# Fitting a helical minibinder to a Bacteroidota tautomerase

A site made largely of loops sets a binder a mixed chemical problem. Exposed backbone groups and polar side chains need partners if they are to give up water, charges of both signs lie near one another, and nonpolar surface is scarce. The target here, a tautomerase from Bacteroidota, presented such a site to a 92-residue minibinder. No experiments were involved: all structures and binding effects are computational predictions.

Target sequence (possibly one domain of the protein): MPLVRIDVVKGERSDKELAELADVIQEVLVKTFNAPPKDRYQIIHEHKKGLIKTLDTGLGYPRTNKIVILQITQQGRTRTQKQAMYEAMGKSLEKIGVPQTDLIISVSENTLEDGFLGLNKA

Starting binder: SFLRRFLAVLKRLIRIARRLLRRVRKSPVARFAYEYFKAQYDNDYKLVAKFEAQLKAGPSPAEQAVILEDMTQVAGRLIELRRVMRRKLAEN

The predicted pose of the binder on its target:
Amino acid sequence: MPLVRIDVVKGERSDKELAELADVIQEVLVKTFNAPPKDRYQIIHEHKKGLIKTLDTGLGYPRTNKIVILQITQQGRTRTQKQAMYEAMGKSLEKIGVPQTDLIISVSENTLEDGFLGLNKA
Amino acid sequence: SFLRRFLAVLKRLIRIARRLLRRVRKSPVARFAYEYFKAQYDNDYKLVAKFEAQLKAGPSPAEQAVILEDMTQVAGRLIELRRVMRRKLAEN
Repeated sequence: MPLVRIDVVKGERSDKELAELADVIQEVLVKTFNAPPKDRYQIIHEHKKGLIKTLDTGLGYPRTNKIVILQITQQGRTRTQKQAMYEAMGKSLEKIGVPQTDLIISVSENTLEDGFLGLNKA
Repeated sequence: SFLRRFLAVLKRLIRIARRLLRRVRKSPVARFAYEYFKAQYDNDYKLVAKFEAQLKAGPSPAEQAVILEDMTQVAGRLIELRRVMRRKLAEN
């Protein structure tokens, strides 16, 4: 498990483009977080125009309606793995039309005991 | 060197975690968490192997500081993995 929330503006991307966005995000996590290929948990949220409020923390970055906010809950990645992920995510999403200044990533950590993936009684 | 000694500690933690993971797999109660613990173990195992390769490559002092920080994080994660697996096995 990484668990990923993908927050975007409604009307900016087709369903096919949203599927591609999610696929690229997963590929980066497999490469940089050593996520198992079968360990994919993603939620795509589309928000009406104006319901994502962003400034730039004074960095001088233009934010557009192409904004992608990623919230990634995960369990034990190093600083080096996280830095590699930020760089790879920015480059990979840019190739599919997300300016690097429109990508915001927040990573949080839960413990090994703070999760449940279901139960098979077989 | 200090980093080499730290690597040896990480390798010991890996061996302990692997033994506990085998017990989790065979436990009638704990085995349902096996794939969850294995995912964490596999990531930490790959990182320890990477640290060994990095140390053999003759890292600069700046590179050594980054490696040390990452090794410290992996040690904490392996200690937590060990603690949680022991607790889960004891719940039988």

The binder faced the site with its second and third helices. Each round altered the running best and was compared with it.

## Round 1

Gln73Trp/Val84Tyr ranked lower than the start. In helix 3, Gln73 had lain against target Thr78 and hydrogen-bonded to the backbone of target Arg79, while Val84 touched target Leu112 and Glu113. The variant could not be placed reliably. Either aromatic ring may have been too bulky.

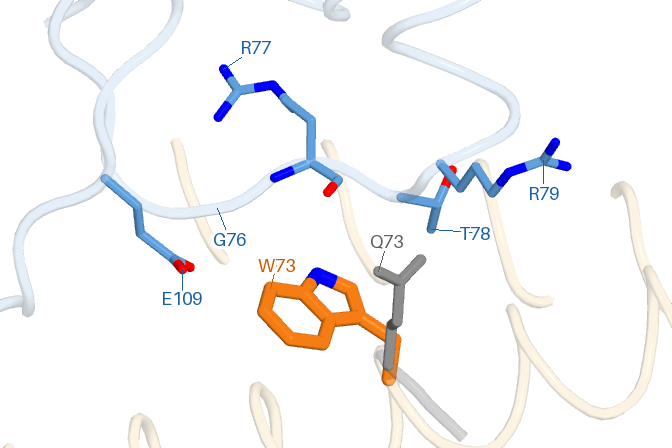
Gln73Trp near target Thr78 and Arg79, with the old side chain in gray, the new in orange and target residues in blue. Dashes in these pictures mark polar contacts in a single prediction; the description keeps to bonds found in a majority of the models.

## Round 2

With Leu47Tyr/Arg77Lys, computed binding went down sharply. Binder Leu47, in helix 2, had rested against target Gln81. Binder Arg77, in helix 3, had hydrogen-bonded to the target's Gly76 backbone and paired with its Glu109. Lysine keeps the charge but has less reach, although the uncertain pose left neither replacement clearly responsible.

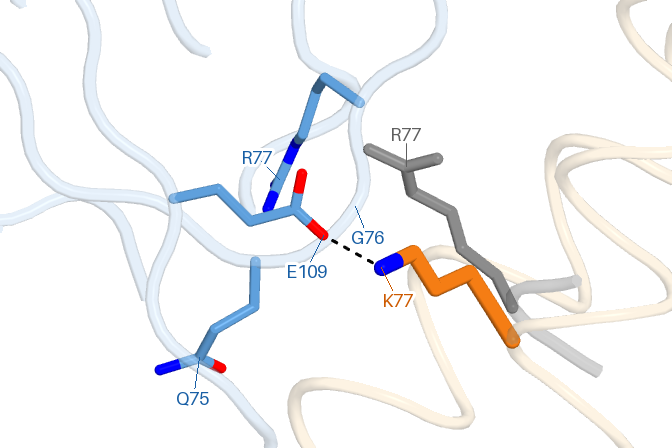
Arg77Lys with target Gly76, Arg77 and Glu109.

## Round 3

Arg5Ala left computed binding essentially unchanged. Neither side chain at this helix 1 position made a lasting contact with the target, and the starting design remained the running best.

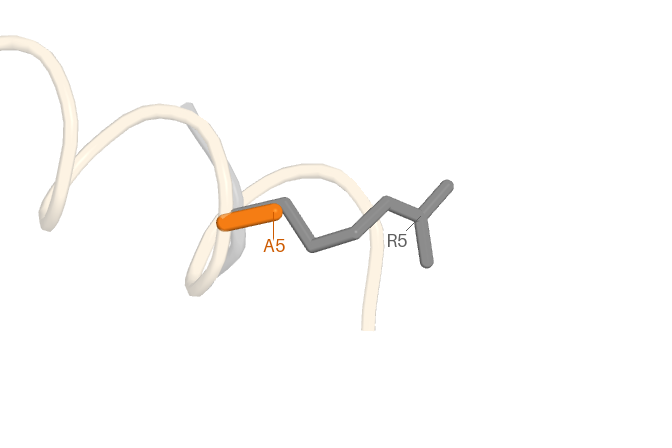
Arg5Ala, with no target residue near enough to be drawn.

## Round 4

Asn43Arg ranked far lower. From helix 2, Asn43 had hydrogen-bonded to the target's Asn34, Gln81 and Gly76 backbone. A short amide both donates and accepts hydrogen bonds, whereas arginine's long side chain only donates and would bring positive charge toward target Arg77. That mismatch plausibly explains why no dependable pose emerged.

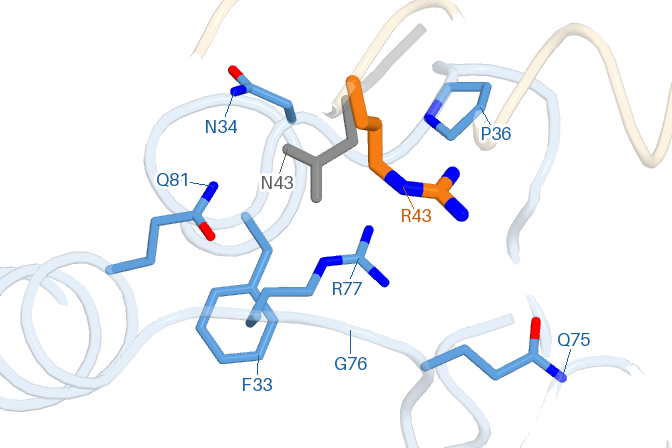
Asn43Arg among target Asn34, Gly76, Arg77 and Gln81.

## Round 5

Glu69Ser/Asp70Glu sent computed binding steeply down. In helix 3, Glu69 had formed a salt bridge with target Arg79, and Asp70 had touched target Thr78 and hydrogen-bonded to target Thr80. Serine cannot form that bridge, and glutamate carries its carboxylate farther out. Either could have unsettled the pose, which became uncertain.

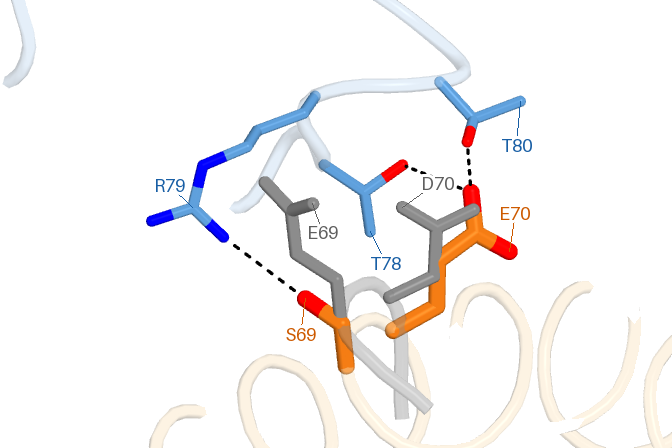
Glu69Ser/Asp70Glu beside target Thr78, Arg79 and Thr80.

## Round 6

Asp70Phe/Arg83Gln ranked well below the running best, with no trustworthy pose. Binder Arg83 had made no regular target contact, so suspicion falls on phenylalanine, which cannot reproduce the hydrogen bond to target Thr80. The two were not tested separately.

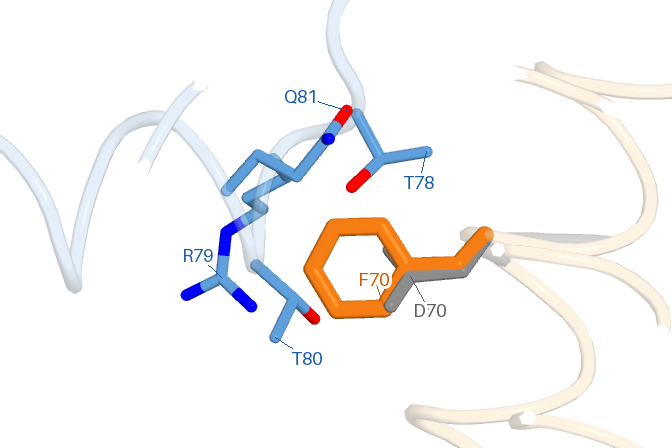
Asp70Phe, laid onto the earlier design's pose, near target Thr78 and Thr80.

## Round 7

With Tyr36Lys/Gln40Glu, computed binding went up, and both helix 2 replacements were carried forward. Lys36 kept tyrosine's contact with target Leu112, including the backbone hydrogen bond, but gave up target Gln75 and Leu117. Gln40 had touched only target Leu112; Glu40 also reached target Gln75 and formed a salt bridge with target Arg77. The charge pair may have helped, as may removal of the ring.

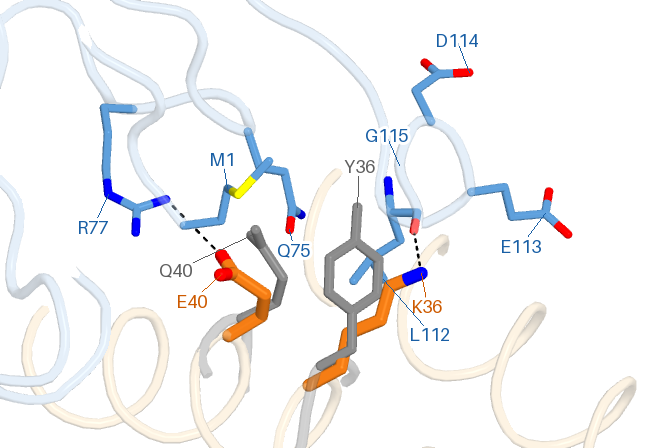
Tyr36Lys/Gln40Glu with target Gln75, Arg77 and Leu112.

## Round 8

Glu40Lys/Leu47Met ranked far lower. Lysine put a positive charge where glutamate had paired with target Arg77, while methionine replaced the leucine beside target Gln81. Repulsion is a reasonable inference, but the model gave no reliable geometry to support it.

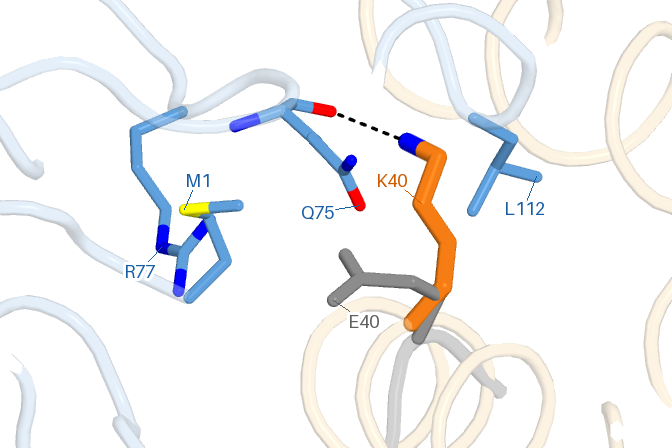
Glu40Lys near target Gln75, Arg77 and Leu112.

## Round 9

Computed binding for Asn43Tyr/Glu80Asp went down markedly, and its placement was doubtful. Binder Glu80, in helix 3, had sat near the like charge of target Glu113, and aspartate retained that charge. Tyrosine probably did more harm, since it replaced the compact amide bonded to target Asn34 and Gln81.

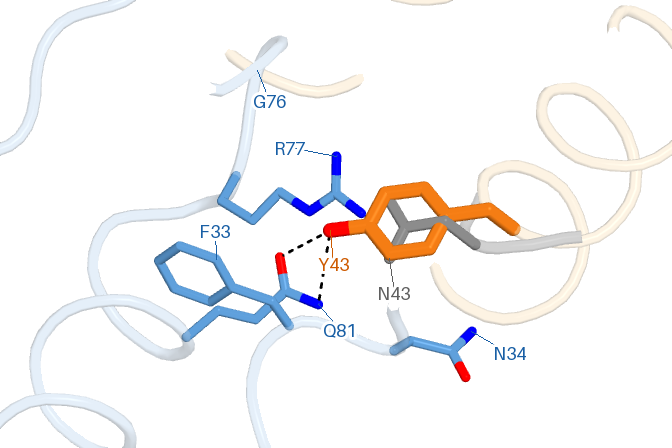
Asn43Tyr among target Asn34, Arg77 and Gln81.

## Round 10

Glu40Gln/Glu69Val ranked lower and yielded no firm pose. The binder lost the charge paired with target Arg77, along with another that by then only grazed target Arg79. The cost could not be assigned to either replacement.

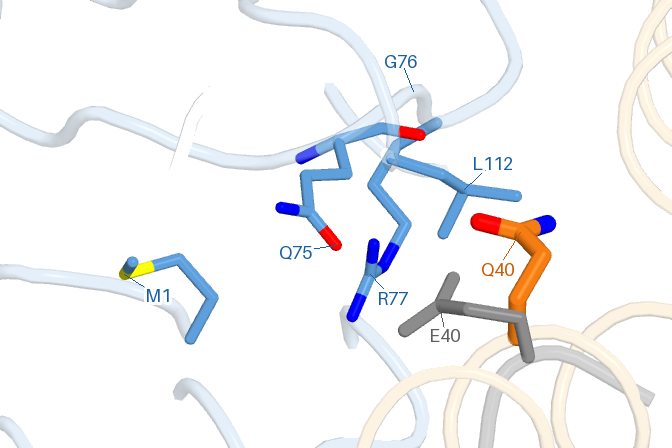
Glu40Gln with target Gly76, Arg77 and Leu112.

## Round 11

Ala39Leu/Arg87Tyr brought computed binding down heavily. Ala39, in helix 2, had fitted against target Pro36, and Arg87, in helix 3, had formed a salt bridge with target Glu113. Crowding at the proline or loss of the charge pair could explain why the binder found no convincing placement.

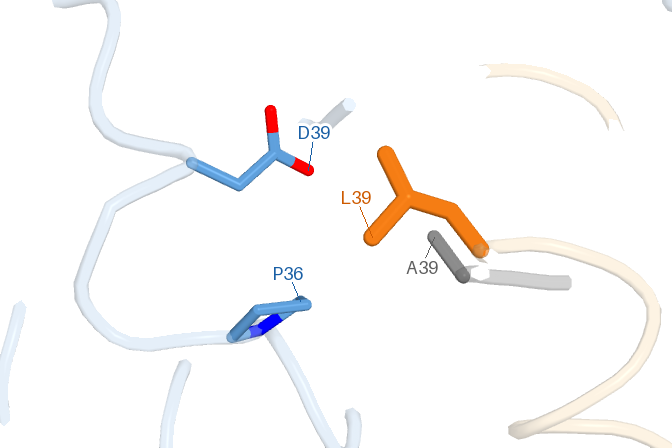
Ala39Leu beside target Pro36 and Asp39.

## Round 12

Arg77Phe ranked higher and became the running best. The binder's arginine had still bonded to the target's Gly76 backbone, but now lay near the target's own Arg77 and no longer paired with target Glu109. Phenylalanine spread across target Gly76, Arg77 and Thr78, while binder Glu40 lost touch with target Gln75. Glycine leaves its backbone open to a flat ring, and this broader fit, with relief of repulsion, apparently outweighed the lost hydrogen bond.

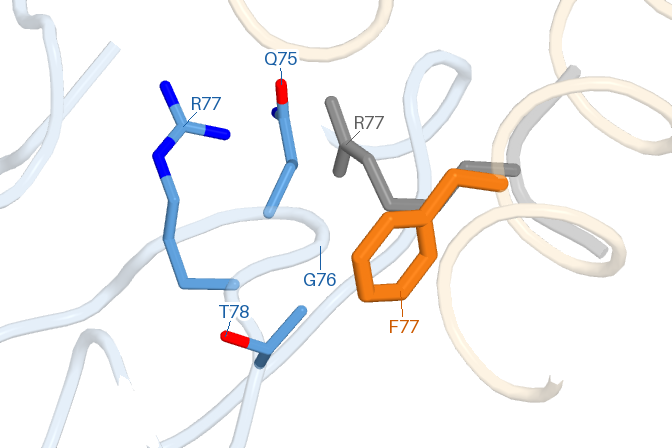
Arg77Phe against target Gly76, Arg77 and Thr78.

## Round 13

Under Phe77Leu/Glu80Leu, computed binding went down. Leu77 reached only target Gly76, leaving the target's Arg77 and Thr78. Leu80 settled against target Thr111, which glutamate had merely brushed, and binder Glu40 gained a hydrogen bond to target Gln75. These gains seemingly failed to repay the loss of the ring.

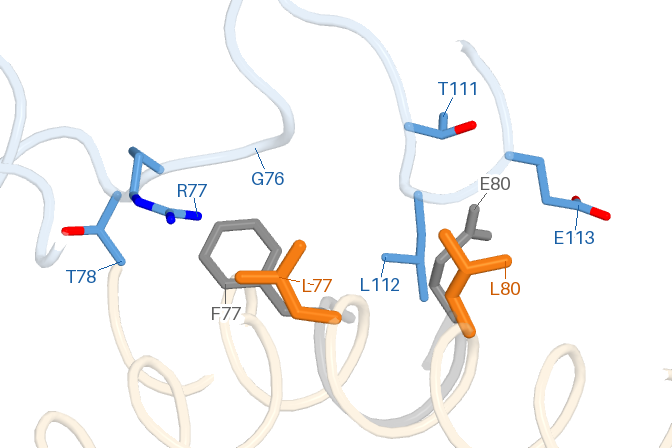
Phe77Leu/Glu80Leu with target Gly76, Thr78 and Thr111.

## Round 14

Phe32Trp/Val74Pro fell far lower in rank, without a credible pose. Binder Phe32, in helix 2, had lain against target Asn120 and Ala122, while Val74 had scarcely met target Thr78. Proline lacks the backbone hydrogen that a helix needs and may have distorted helix 3, though the larger ring could also have interfered.

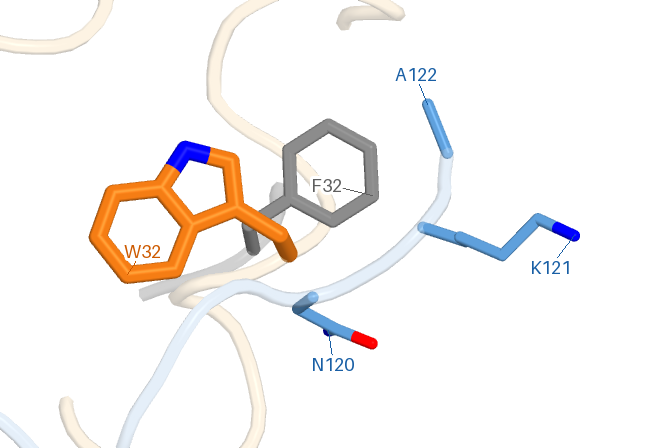
Phe32Trp near target Asn120, Lys121 and Ala122.

## Round 15

With Phe32Ser/Asn43Tyr, computed binding went down a long way and the pose was unresolved. Serine removed the ring beside target Asn120 and Ala122, and tyrosine again displaced the amide serving target Asn34 and Gln81. Large residues at binder position 43 had now fared badly both alone and in pairs.

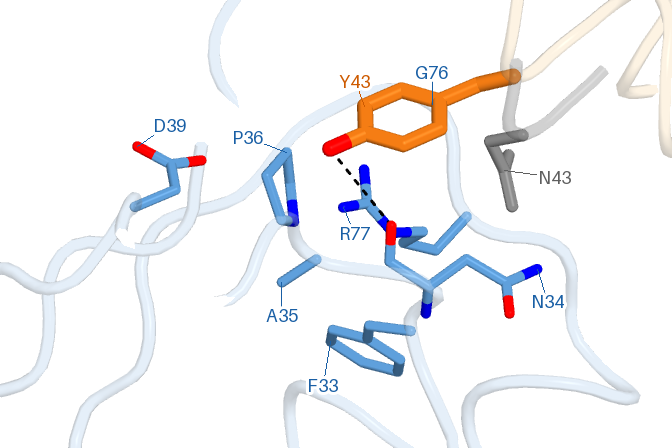
Asn43Tyr with target Asn34, Pro36 and Gly76.

## Round 16

Glu40Gln/Leu47Asn ranked higher, and both replacements were kept. Gln40 exchanged the salt bridge for hydrogen bonds to the target's Arg77 and Gly76 backbone, while staying against its Leu112. Asn47 hydrogen-bonded to target Gln81, which leucine could only touch. Amides appear to suit this polar patch, but Glu40Gln had also been part of the lower-ranked round 10 variant, so its value may depend on accompanying changes.

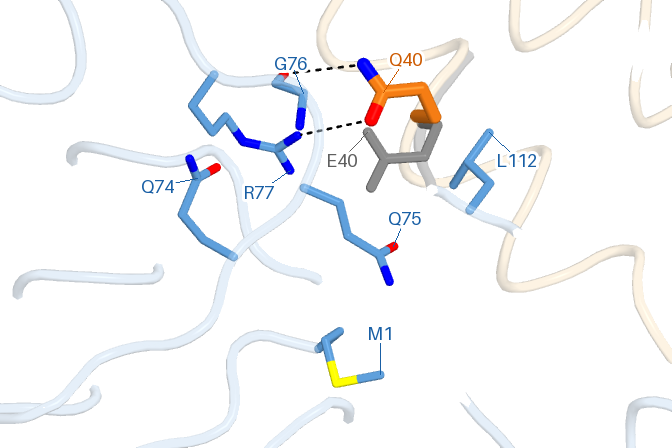
Glu40Gln with target Gly76, Arg77 and Leu112.

## Round 17

Glu69Pro/Phe77Val ranked much lower. Pro69 lost the salt bridge to target Arg79, and Val77, like leucine, reached only target Gly76. Binder Gln40 lost its bond to that glycine, and binder Gln73 left target Thr78. New contacts, from binder Phe37 and Val84 to target Leu112 and from binder Asp70 to the target's Arg79 backbone, evidently did not compensate.

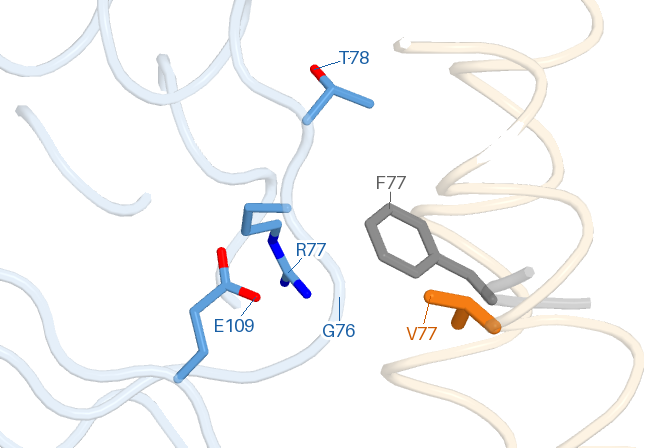
Phe77Val near target Gly76, Arg77 and Thr78.

## What the site asks of a binder

The round 16 design was the overall best, ranking far above the start with a confidently predicted interface. It carried Tyr36Lys/Leu47Asn/Arg77Phe, with position 40 back at glutamine.

Final binder: SFLRRFLAVLKRLIRIARRLLRRVRKSPVARFAYEKFKAQYDNDYKNVAKFEAQLKAGPSPAEQAVILEDMTQVAGFLIELRRVMRRKLAEN

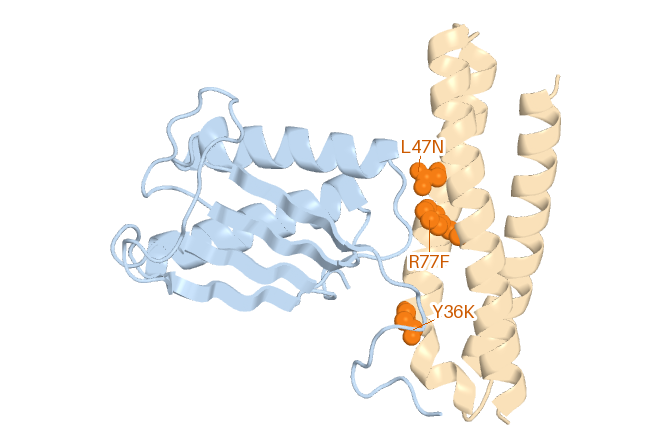
The final complex, with the target pale blue, the binder pale orange and side chains that differ from the start as orange spheres.

On helix 2, the predictions favor amides at binder positions 40, 43 and 47, bonding to the target's Gly76 backbone, Arg77, Asn34 and Gln81. Lys36 supplies a bond to the target's Leu112 backbone, and small Ala39 fits against its Pro36.

On helix 3, they favor an aromatic ring at position 77, covering target Gly76 to Thr78. Around it, binder Asp70 and Gln73 hydrogen-bond to the target's Thr80 and Arg79 backbone, Glu69 and Arg87 pair with target Arg79 and Glu113, and nonpolar Leu81 and Val84 meet target Leu112 and Glu113.

They disfavor bulk at binder position 43, positive charge near target Arg77, smaller aliphatic substitutes for binder Phe77, and proline in helix 3. Only Asn43 and Phe77 have support from single replacements; the other preferences rest on paired replacements and modelled contacts.